User: The target is an FeS cluster biogenesis domain-containing protein from Eubacterium ventriosum, and the binder is a nanobody.

Target sequence: MNIVEAKKLLDDAVKNERVVIFRLRNSSGKNLDVSFNGKITQVQVSENNITIYTTNEDDLVSFDYDYINGTNGKDYSKINFNTNDICLTVNIKH

Starting nanobody: QVQLQESGGGLVQPGGSLRLSCAASGFDVSRNAVGWFRQAPGKEREFVAASIAPIGKTNYADSVKGRFTISTDNAKNTVYLQMNSLNSGDTAVYYCAAPGNFKTMRRDESFYAYWGQGTQVTVSS

Co-folded model of the target and the binder:
Amino acid sequence: MNIVEAKKLLDDAVKNERVVIFRLRNSSGKNLDVSFNGKITQVQVSENNITIYTTNEDDLVSFDYDYINGTNGKDYSKINFNTNDICLTVNIKH
Amino acid sequence: QVQLQESGGGLVQPGGSLRLSCAASGFDVSRNAVGWFRQAPGKEREFVAASIAPIGKTNYADSVKGRFTISTDNAKNTVYLQMNSLNSGDTAVYYCAAPGNFKTMRRDESFYAYWGQGTQVTVSS
Repeated sequence: MNIVEAKKLLDDAVKNERVVIFRLRNSSGKNLDVSFNGKITQVQVSENNITIYTTNEDDLVSFDYDYINGTNGKDYSKINFNTNDICLTVNIKH
Repeated sequence: QVQLQESGGGLVQPGGSLRLSCAASGFDVSRNAVGWFRQAPGKEREFVAASIAPIGKTNYADSVKGRFTISTDNAKNTVYLQMNSLNSGDTAVYYCAAPGNFKTMRRDESFYAYWGQGTQVTVSS
């Protein structure tokens, strides 16, 4: 999965007014594992950054990443925005 | 290497004003998020305010909304917390914090990776 595919999944979730689950965790340990959900309203991509707006302005998500992986499934998609240490995961129920 | 240094704390009368500074090195405040937290004696550290400068968004705790204002000086790579109408409930050590790669205004301190050492604010008559 690349940024173009990830953007398309997120834009589809905006169009369909989906609530997504954000999860932030360490890739190397257990010291950080937090999550929250939000209905996404806008997605912006810039150089190595993803910014995702939700209906609650306080819960907007902006993340600087190095690489992307994930799965585009029939019932459920998972997008990982990765760095050496921290991963932001976006889970989308279709 | 990200470093944050708070300054501007002190003793102030009720109803008075104070401006805290958070000088940053190792990251650009104009491109990132900065938050403010505070800890009163015997209490858990609590969220005060946060901003994401590149998108012009701010978030304030209900207890400070309308009284406190975040601003930035990009030339000095510094974030300010202007505190007005201070009361005894504002007495605390104030910390600036930055989330790093995850730019956030979330209230949970666990989202913030970098912290300053704190500056004391005391409100007493």

How does this design sit on the target?

Advisor: Mostly through CDR3, with residues numbered sequentially along each chain rather than by an antibody scheme. Binder N101 and K103 form backbone hydrogen bonds with the target strand at D64 and S62. Binder F102 rests against the target's L24, F36, V61 and F63, and binder F111 against V34 and F36. Binder K103, R106 and R107 form salt bridges with target D64, D59 and D58, respectively. From CDR2, I52, I55 and K57 gather around target L60.

All structures and outcomes here are computed predictions, with no experiment behind them. Each trial is compared with the reference, the leading design at that point.

User: What does N101D+M105F do in CDR3?

Advisor: The pair is predicted to be deleterious. Binder N101 lies against target F63 and M105 against target D58, but the variant cannot be placed reliably. An aspartate near target D64 might be repelled, though the two swaps cannot be separated here.

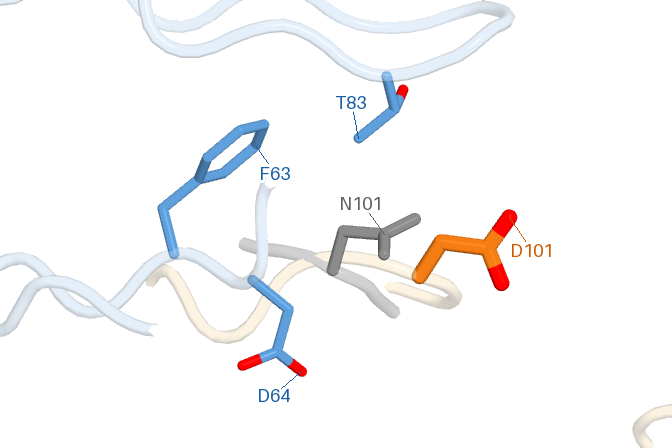
N101D is overlaid on the earlier pose near target F63, D64 and T83, with the old side chain gray, the new one orange and target residues blue. Dashes in these pictures mark polar contacts in a single prediction; some don't hold up in repeat predictions, and the text doesn't count them.

User: And N59Y, in CDR2?

Advisor: This swap is predicted to be deleterious, leaving the binding geometry uncertain. Binder N59 sits against D58 in the target's short acidic helix, where a small amide may fit more easily than an aromatic ring.

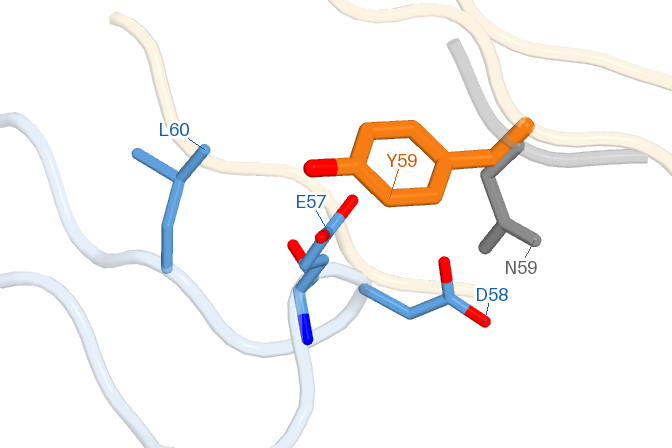
N59Y is overlaid on the earlier pose beside target E57, D58 and L60.

User: How about N59H+F102V?

Advisor: The prediction is deleterious, and no dependable pose emerges. Binder position 59 again puts a ring by target D58, while valine at 102 probably cannot fill the hydrophobic patch around target L24, F36 and F63. Either could be responsible.

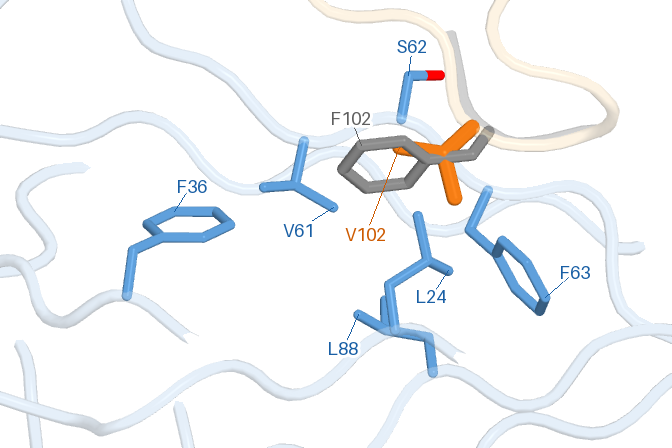
F102V is shown with target L24, F36, V61, F63 and L88.

User: What happens with M105F alone?

Advisor: It is predicted to be deleterious, with no trustworthy placement. A rigid ring may sit less comfortably against target D58 than the flexible methionine does. This swap could therefore explain the first trial without any contribution from N101D.

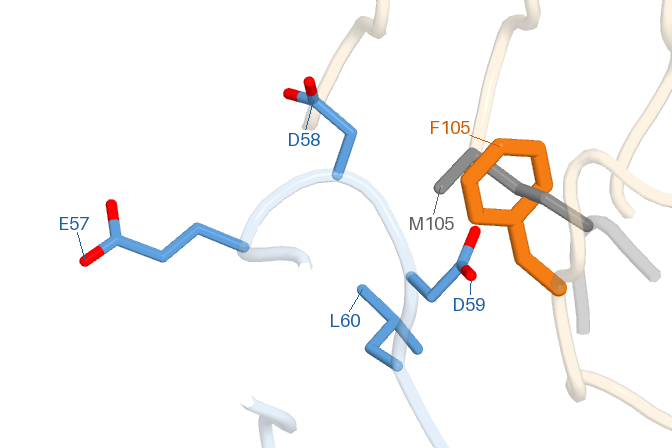
M105F is shown beside target E57, D58, D59 and L60.

User: What about F111I, further along CDR3?

Advisor: That is predicted to be neutral. Isoleucine keeps the contacts with target V34 and F36 and also reaches L24, while binder T104 and R106 gain hydrogen bonds to the target backbone at L60 and D58. The site seems to accept a branched hydrophobe as readily as a ring. The starting design remains the reference.

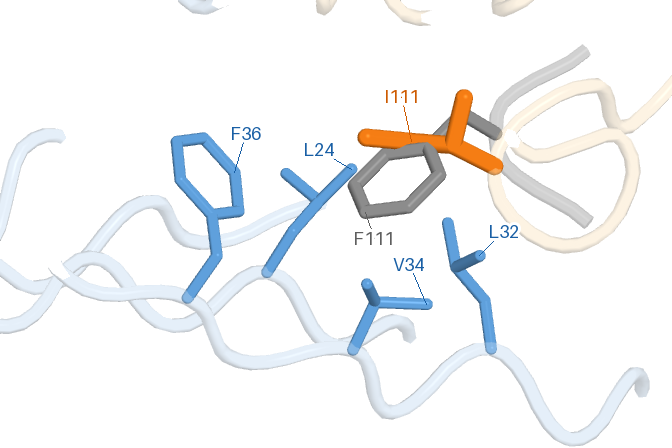
F111I is shown among target L24, L32, V34 and F36.

User: How does F102K+R106Y fare?

Advisor: Together they are predicted to be deleterious, and the pose becomes unreliable. Lysine brings charge to the binder position facing the hydrophobic patch, and tyrosine cannot replace the salt bridge from binder R106 to target D59. Both are plausible costs.

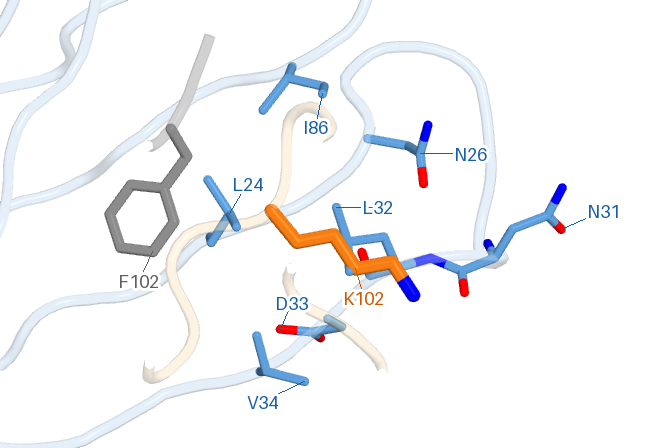
F102K is overlaid on the earlier pose near target L24, L32, V34 and I86.

User: And I52V+F102K?

Advisor: This combination is also predicted to be deleterious, with no settled pose. Binder R106 is intact this time, which casts suspicion on the lysine. However, valine also shortens a binder side chain touching target L60, so F102K is not isolated.

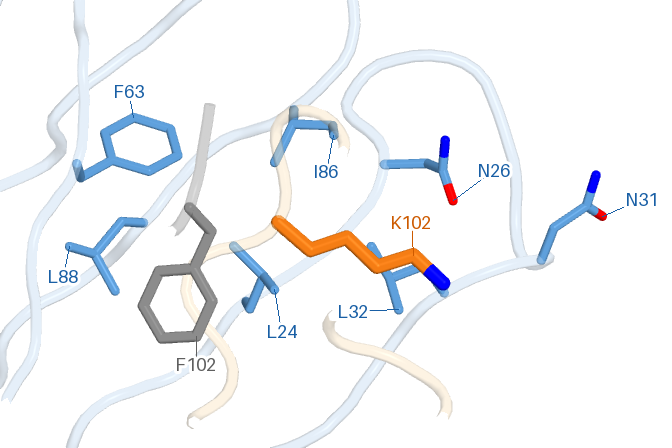
F102K is overlaid on the earlier pose near target L24, F63, I86 and L88.

User: What comes of N101R+S110E in CDR3?

Advisor: The pair is predicted to be beneficial and becomes the reference. Binder R101 keeps the backbone pairing with target D64 and adds another hydrogen bond to that backbone. It trades the contact with target F63 for D64 and T83, and forms a salt bridge with D66. Binder E110 rests against target V34, where serine only brushed L32 and V34. A long, positive side chain suits this acidic stretch, but the credit belongs to the pair.

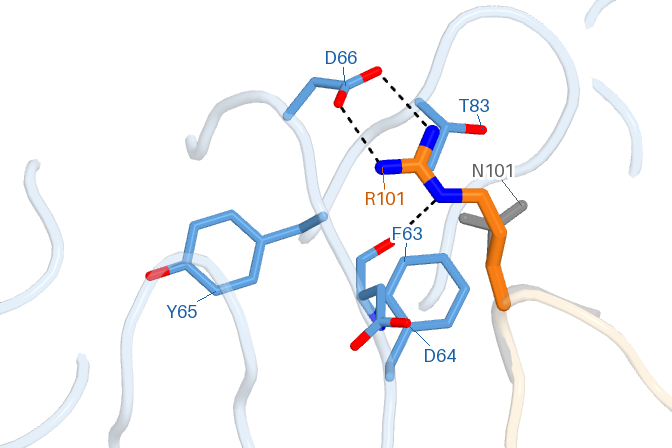
N101R is shown with target F63, D64, Y65, D66 and T83.

User: What does P99A+R101P do to that loop?

Advisor: It is predicted to be deleterious, and the nanobody has no clear placement. Proline at binder 101 lacks both the charge to pair with target D66 and a backbone NH for hydrogen bonding. Binder P99 has no consistent target contact, so any effect of alanine may be indirect.

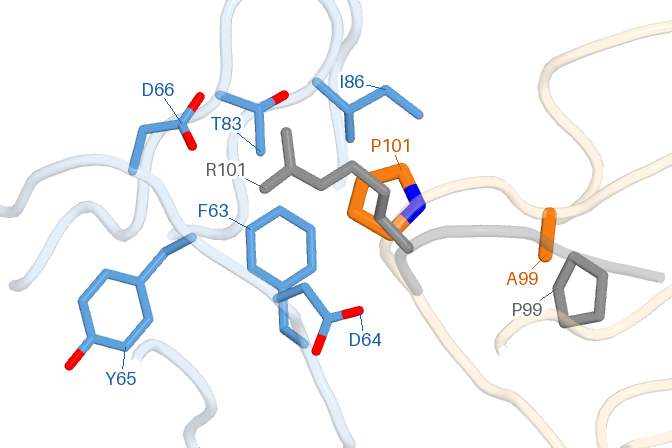
R101P and P99A are shown with target F63, D64, D66 and T83.

User: How about P54F+M105L, spanning CDR2 and CDR3?

Advisor: The prediction is beneficial, and both swaps are carried forward. In the outgoing reference, binder M105 only skims target E57, D58 and L60, whereas leucine nestles against D58 and L60. Binder F54 lightly brushes target N49, T51 and S62, where proline had no lasting contact. Leucine's closer fit is a plausible cause, though replacing proline could also reshape CDR2.

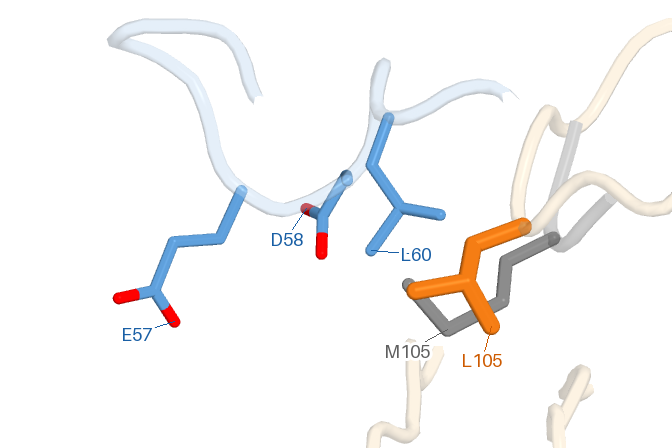
M105L is shown beside target E57, D58 and L60.

User: And K103S+L105H?

Advisor: These swaps are predicted to be strongly deleterious, leaving no credible pose. Serine cannot reproduce the salt bridge from binder K103 to target D64, and histidine puts a polar ring where leucine meets target L60. Their separate costs are unknown.

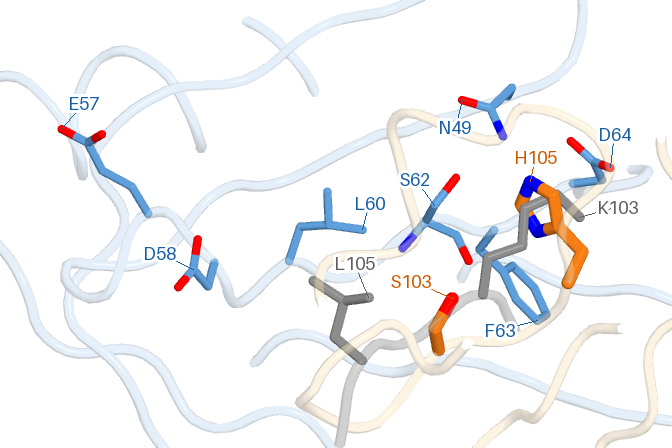
K103S and L105H are shown with target D58, L60, S62 and D64.

User: What about R101F+R106T?

Advisor: A strongly deleterious effect is predicted, with the pose unresolved. The binder gives up the arginines that pair with target D66 and D59, so lost charge complementarity is a likely explanation.

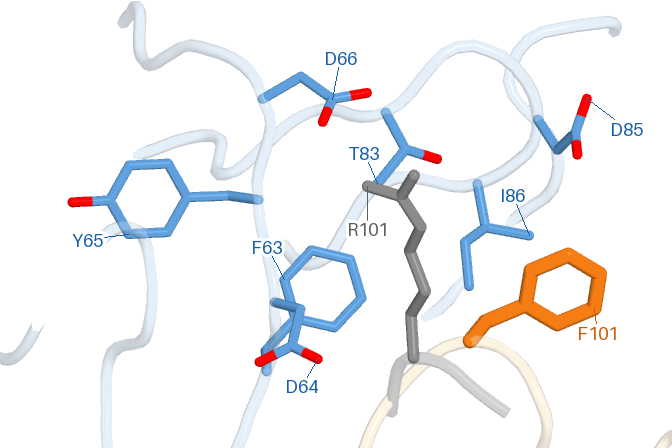
R101F is overlaid on the earlier pose near target F63, D64, D66 and T83.

User: What does R101Y do by itself?

Advisor: It is predicted to be strongly deleterious. Tyrosine lies against target L24 and L32, abandoning the backbone pairing with D64 and the salt bridge to D66. Binder K57 also loses its salt bridge to target E57, and binder E110 leaves target V34. New bonds from binder T104 to the backbone of target L60 and from binder R107 to target D58 apparently do not compensate.

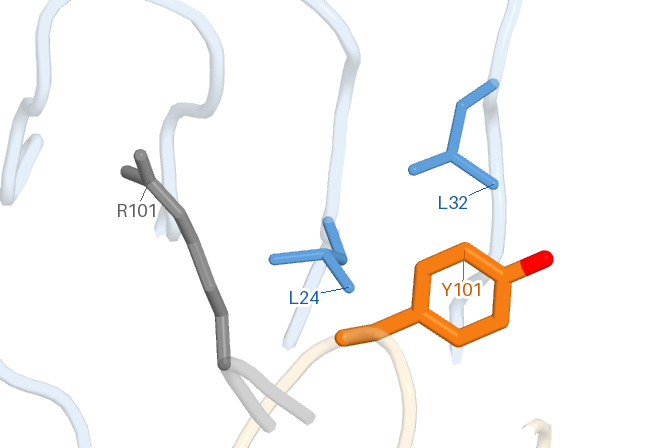
R101Y is shown near target L24 and L32, with the old binder overlaid on the new pose.

User: How does F54M+N59F fare in CDR2?

Advisor: The pair is predicted to be strongly deleterious, and placement is uncertain. Binder F54 only grazes the target, while N59 sits against target D58. Every ring tried at 59 accompanies a decline, which points toward N59F without clearing F54M.

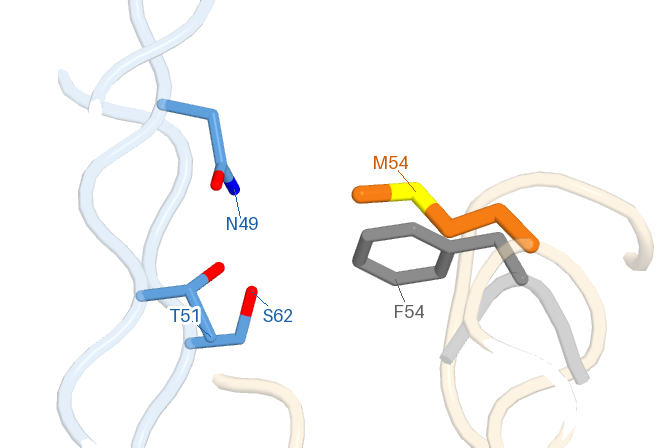
F54M is shown near target N49, T51 and S62.

User: And F54W+R106Y?

Advisor: Here too the prediction is strongly deleterious, without a reliable pose. Tryptophan adds bulk at the edge of the interface, and tyrosine removes the binder's positive charge beside target D59. Either may contribute.

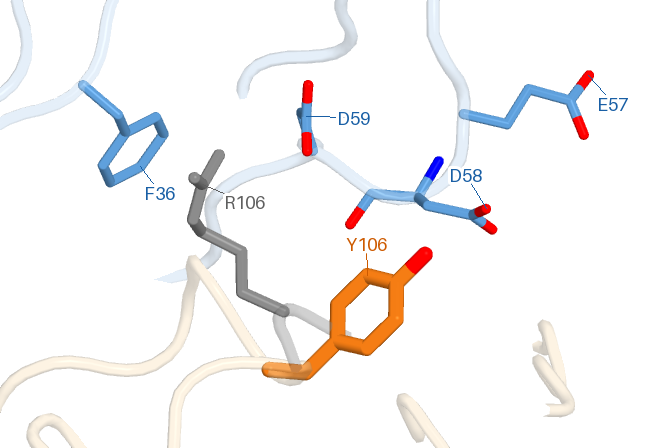
R106Y is overlaid on the earlier pose beside target F36, E57, D58 and D59.

User: What happens with R106G alone?

Advisor: That single swap is predicted to be strongly deleterious, with no convincing placement. Glycine removes the side chain that both lies against target F36 and pairs with target D59, and it may loosen the loop. Together with the tyrosine and threonine variants, this suggests arginine matters here.

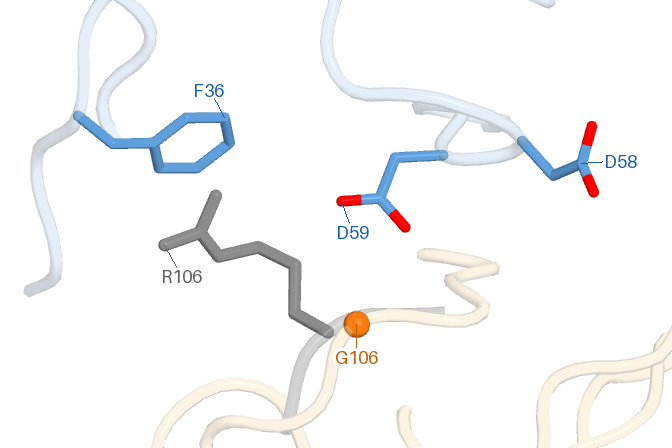
R106G is shown with target F36, D58 and D59.

User: What about P99Q, near the start of CDR3?

Advisor: It is predicted to be strongly beneficial and becomes the reference. Neither proline nor glutamine holds a consistent target contact, so direct interactions do not explain the gain. Elsewhere, binder I55 reaches target T51, binder N59 hydrogen bonds to target D58, and binder T104 bonds to that residue's backbone. Replacing proline may let the loops settle more closely.

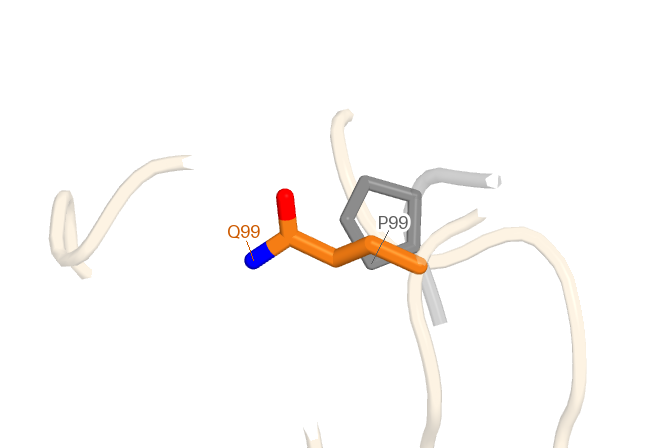
P99Q is shown with no target residue close enough to be drawn.

User: Which design comes out best overall?

Advisor: The one carrying P54F+P99Q+N101R+M105L+S110E. It is predicted to be far better than the start, and its modelled interface is confident.

Final nanobody: QVQLQESGGGLVQPGGSLRLSCAASGFDVSRNAVGWFRQAPGKEREFVAASIAFIGKTNYADSVKGRFTISTDNAKNTVYLQMNSLNSGDTAVYYCAAQGRFKTLRRDEEFYAYWGQGTQVTVSS

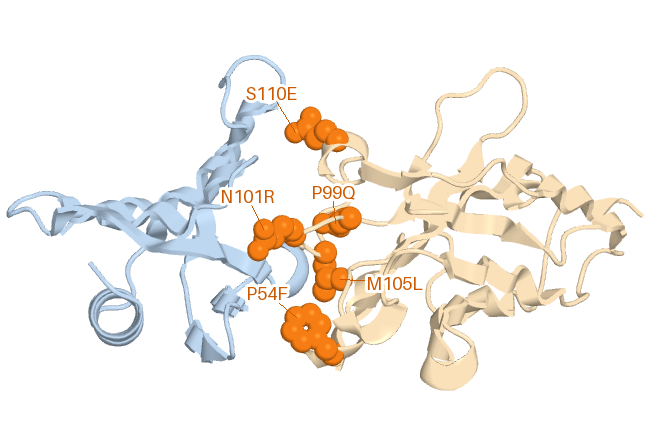
The final complex shows the target in pale blue and the binder in pale orange, with side chains that differ from the start as orange spheres.

User: So what does this target want from a binder?

Advisor: The predictions favor a CDR3 whose backbone pairs with target S62 and D64 and with D58, flanked by positive side chains. Binder R101, K103 and R106 meet target D66, D64 and D59, respectively. The evidence is clearest for the arginines, since single swaps at either are strongly deleterious.

They also favor hydrophobic cover. Binder F102 fills the patch of target L24, F36, V61, F63 and L88, although it is never changed alone. Position 111 accepts phenylalanine or isoleucine by target V34, and leucine suits 105 beside target L60. Small polar residues, binder N59 and T104, hydrogen bond around target D58. Glutamine is favored over proline at 99, probably through loop shape.

The predictions argue against rings at binder 59 and 105, losing the positive charges at 101, 103 and 106, and, more tentatively, small or charged side chains at 102.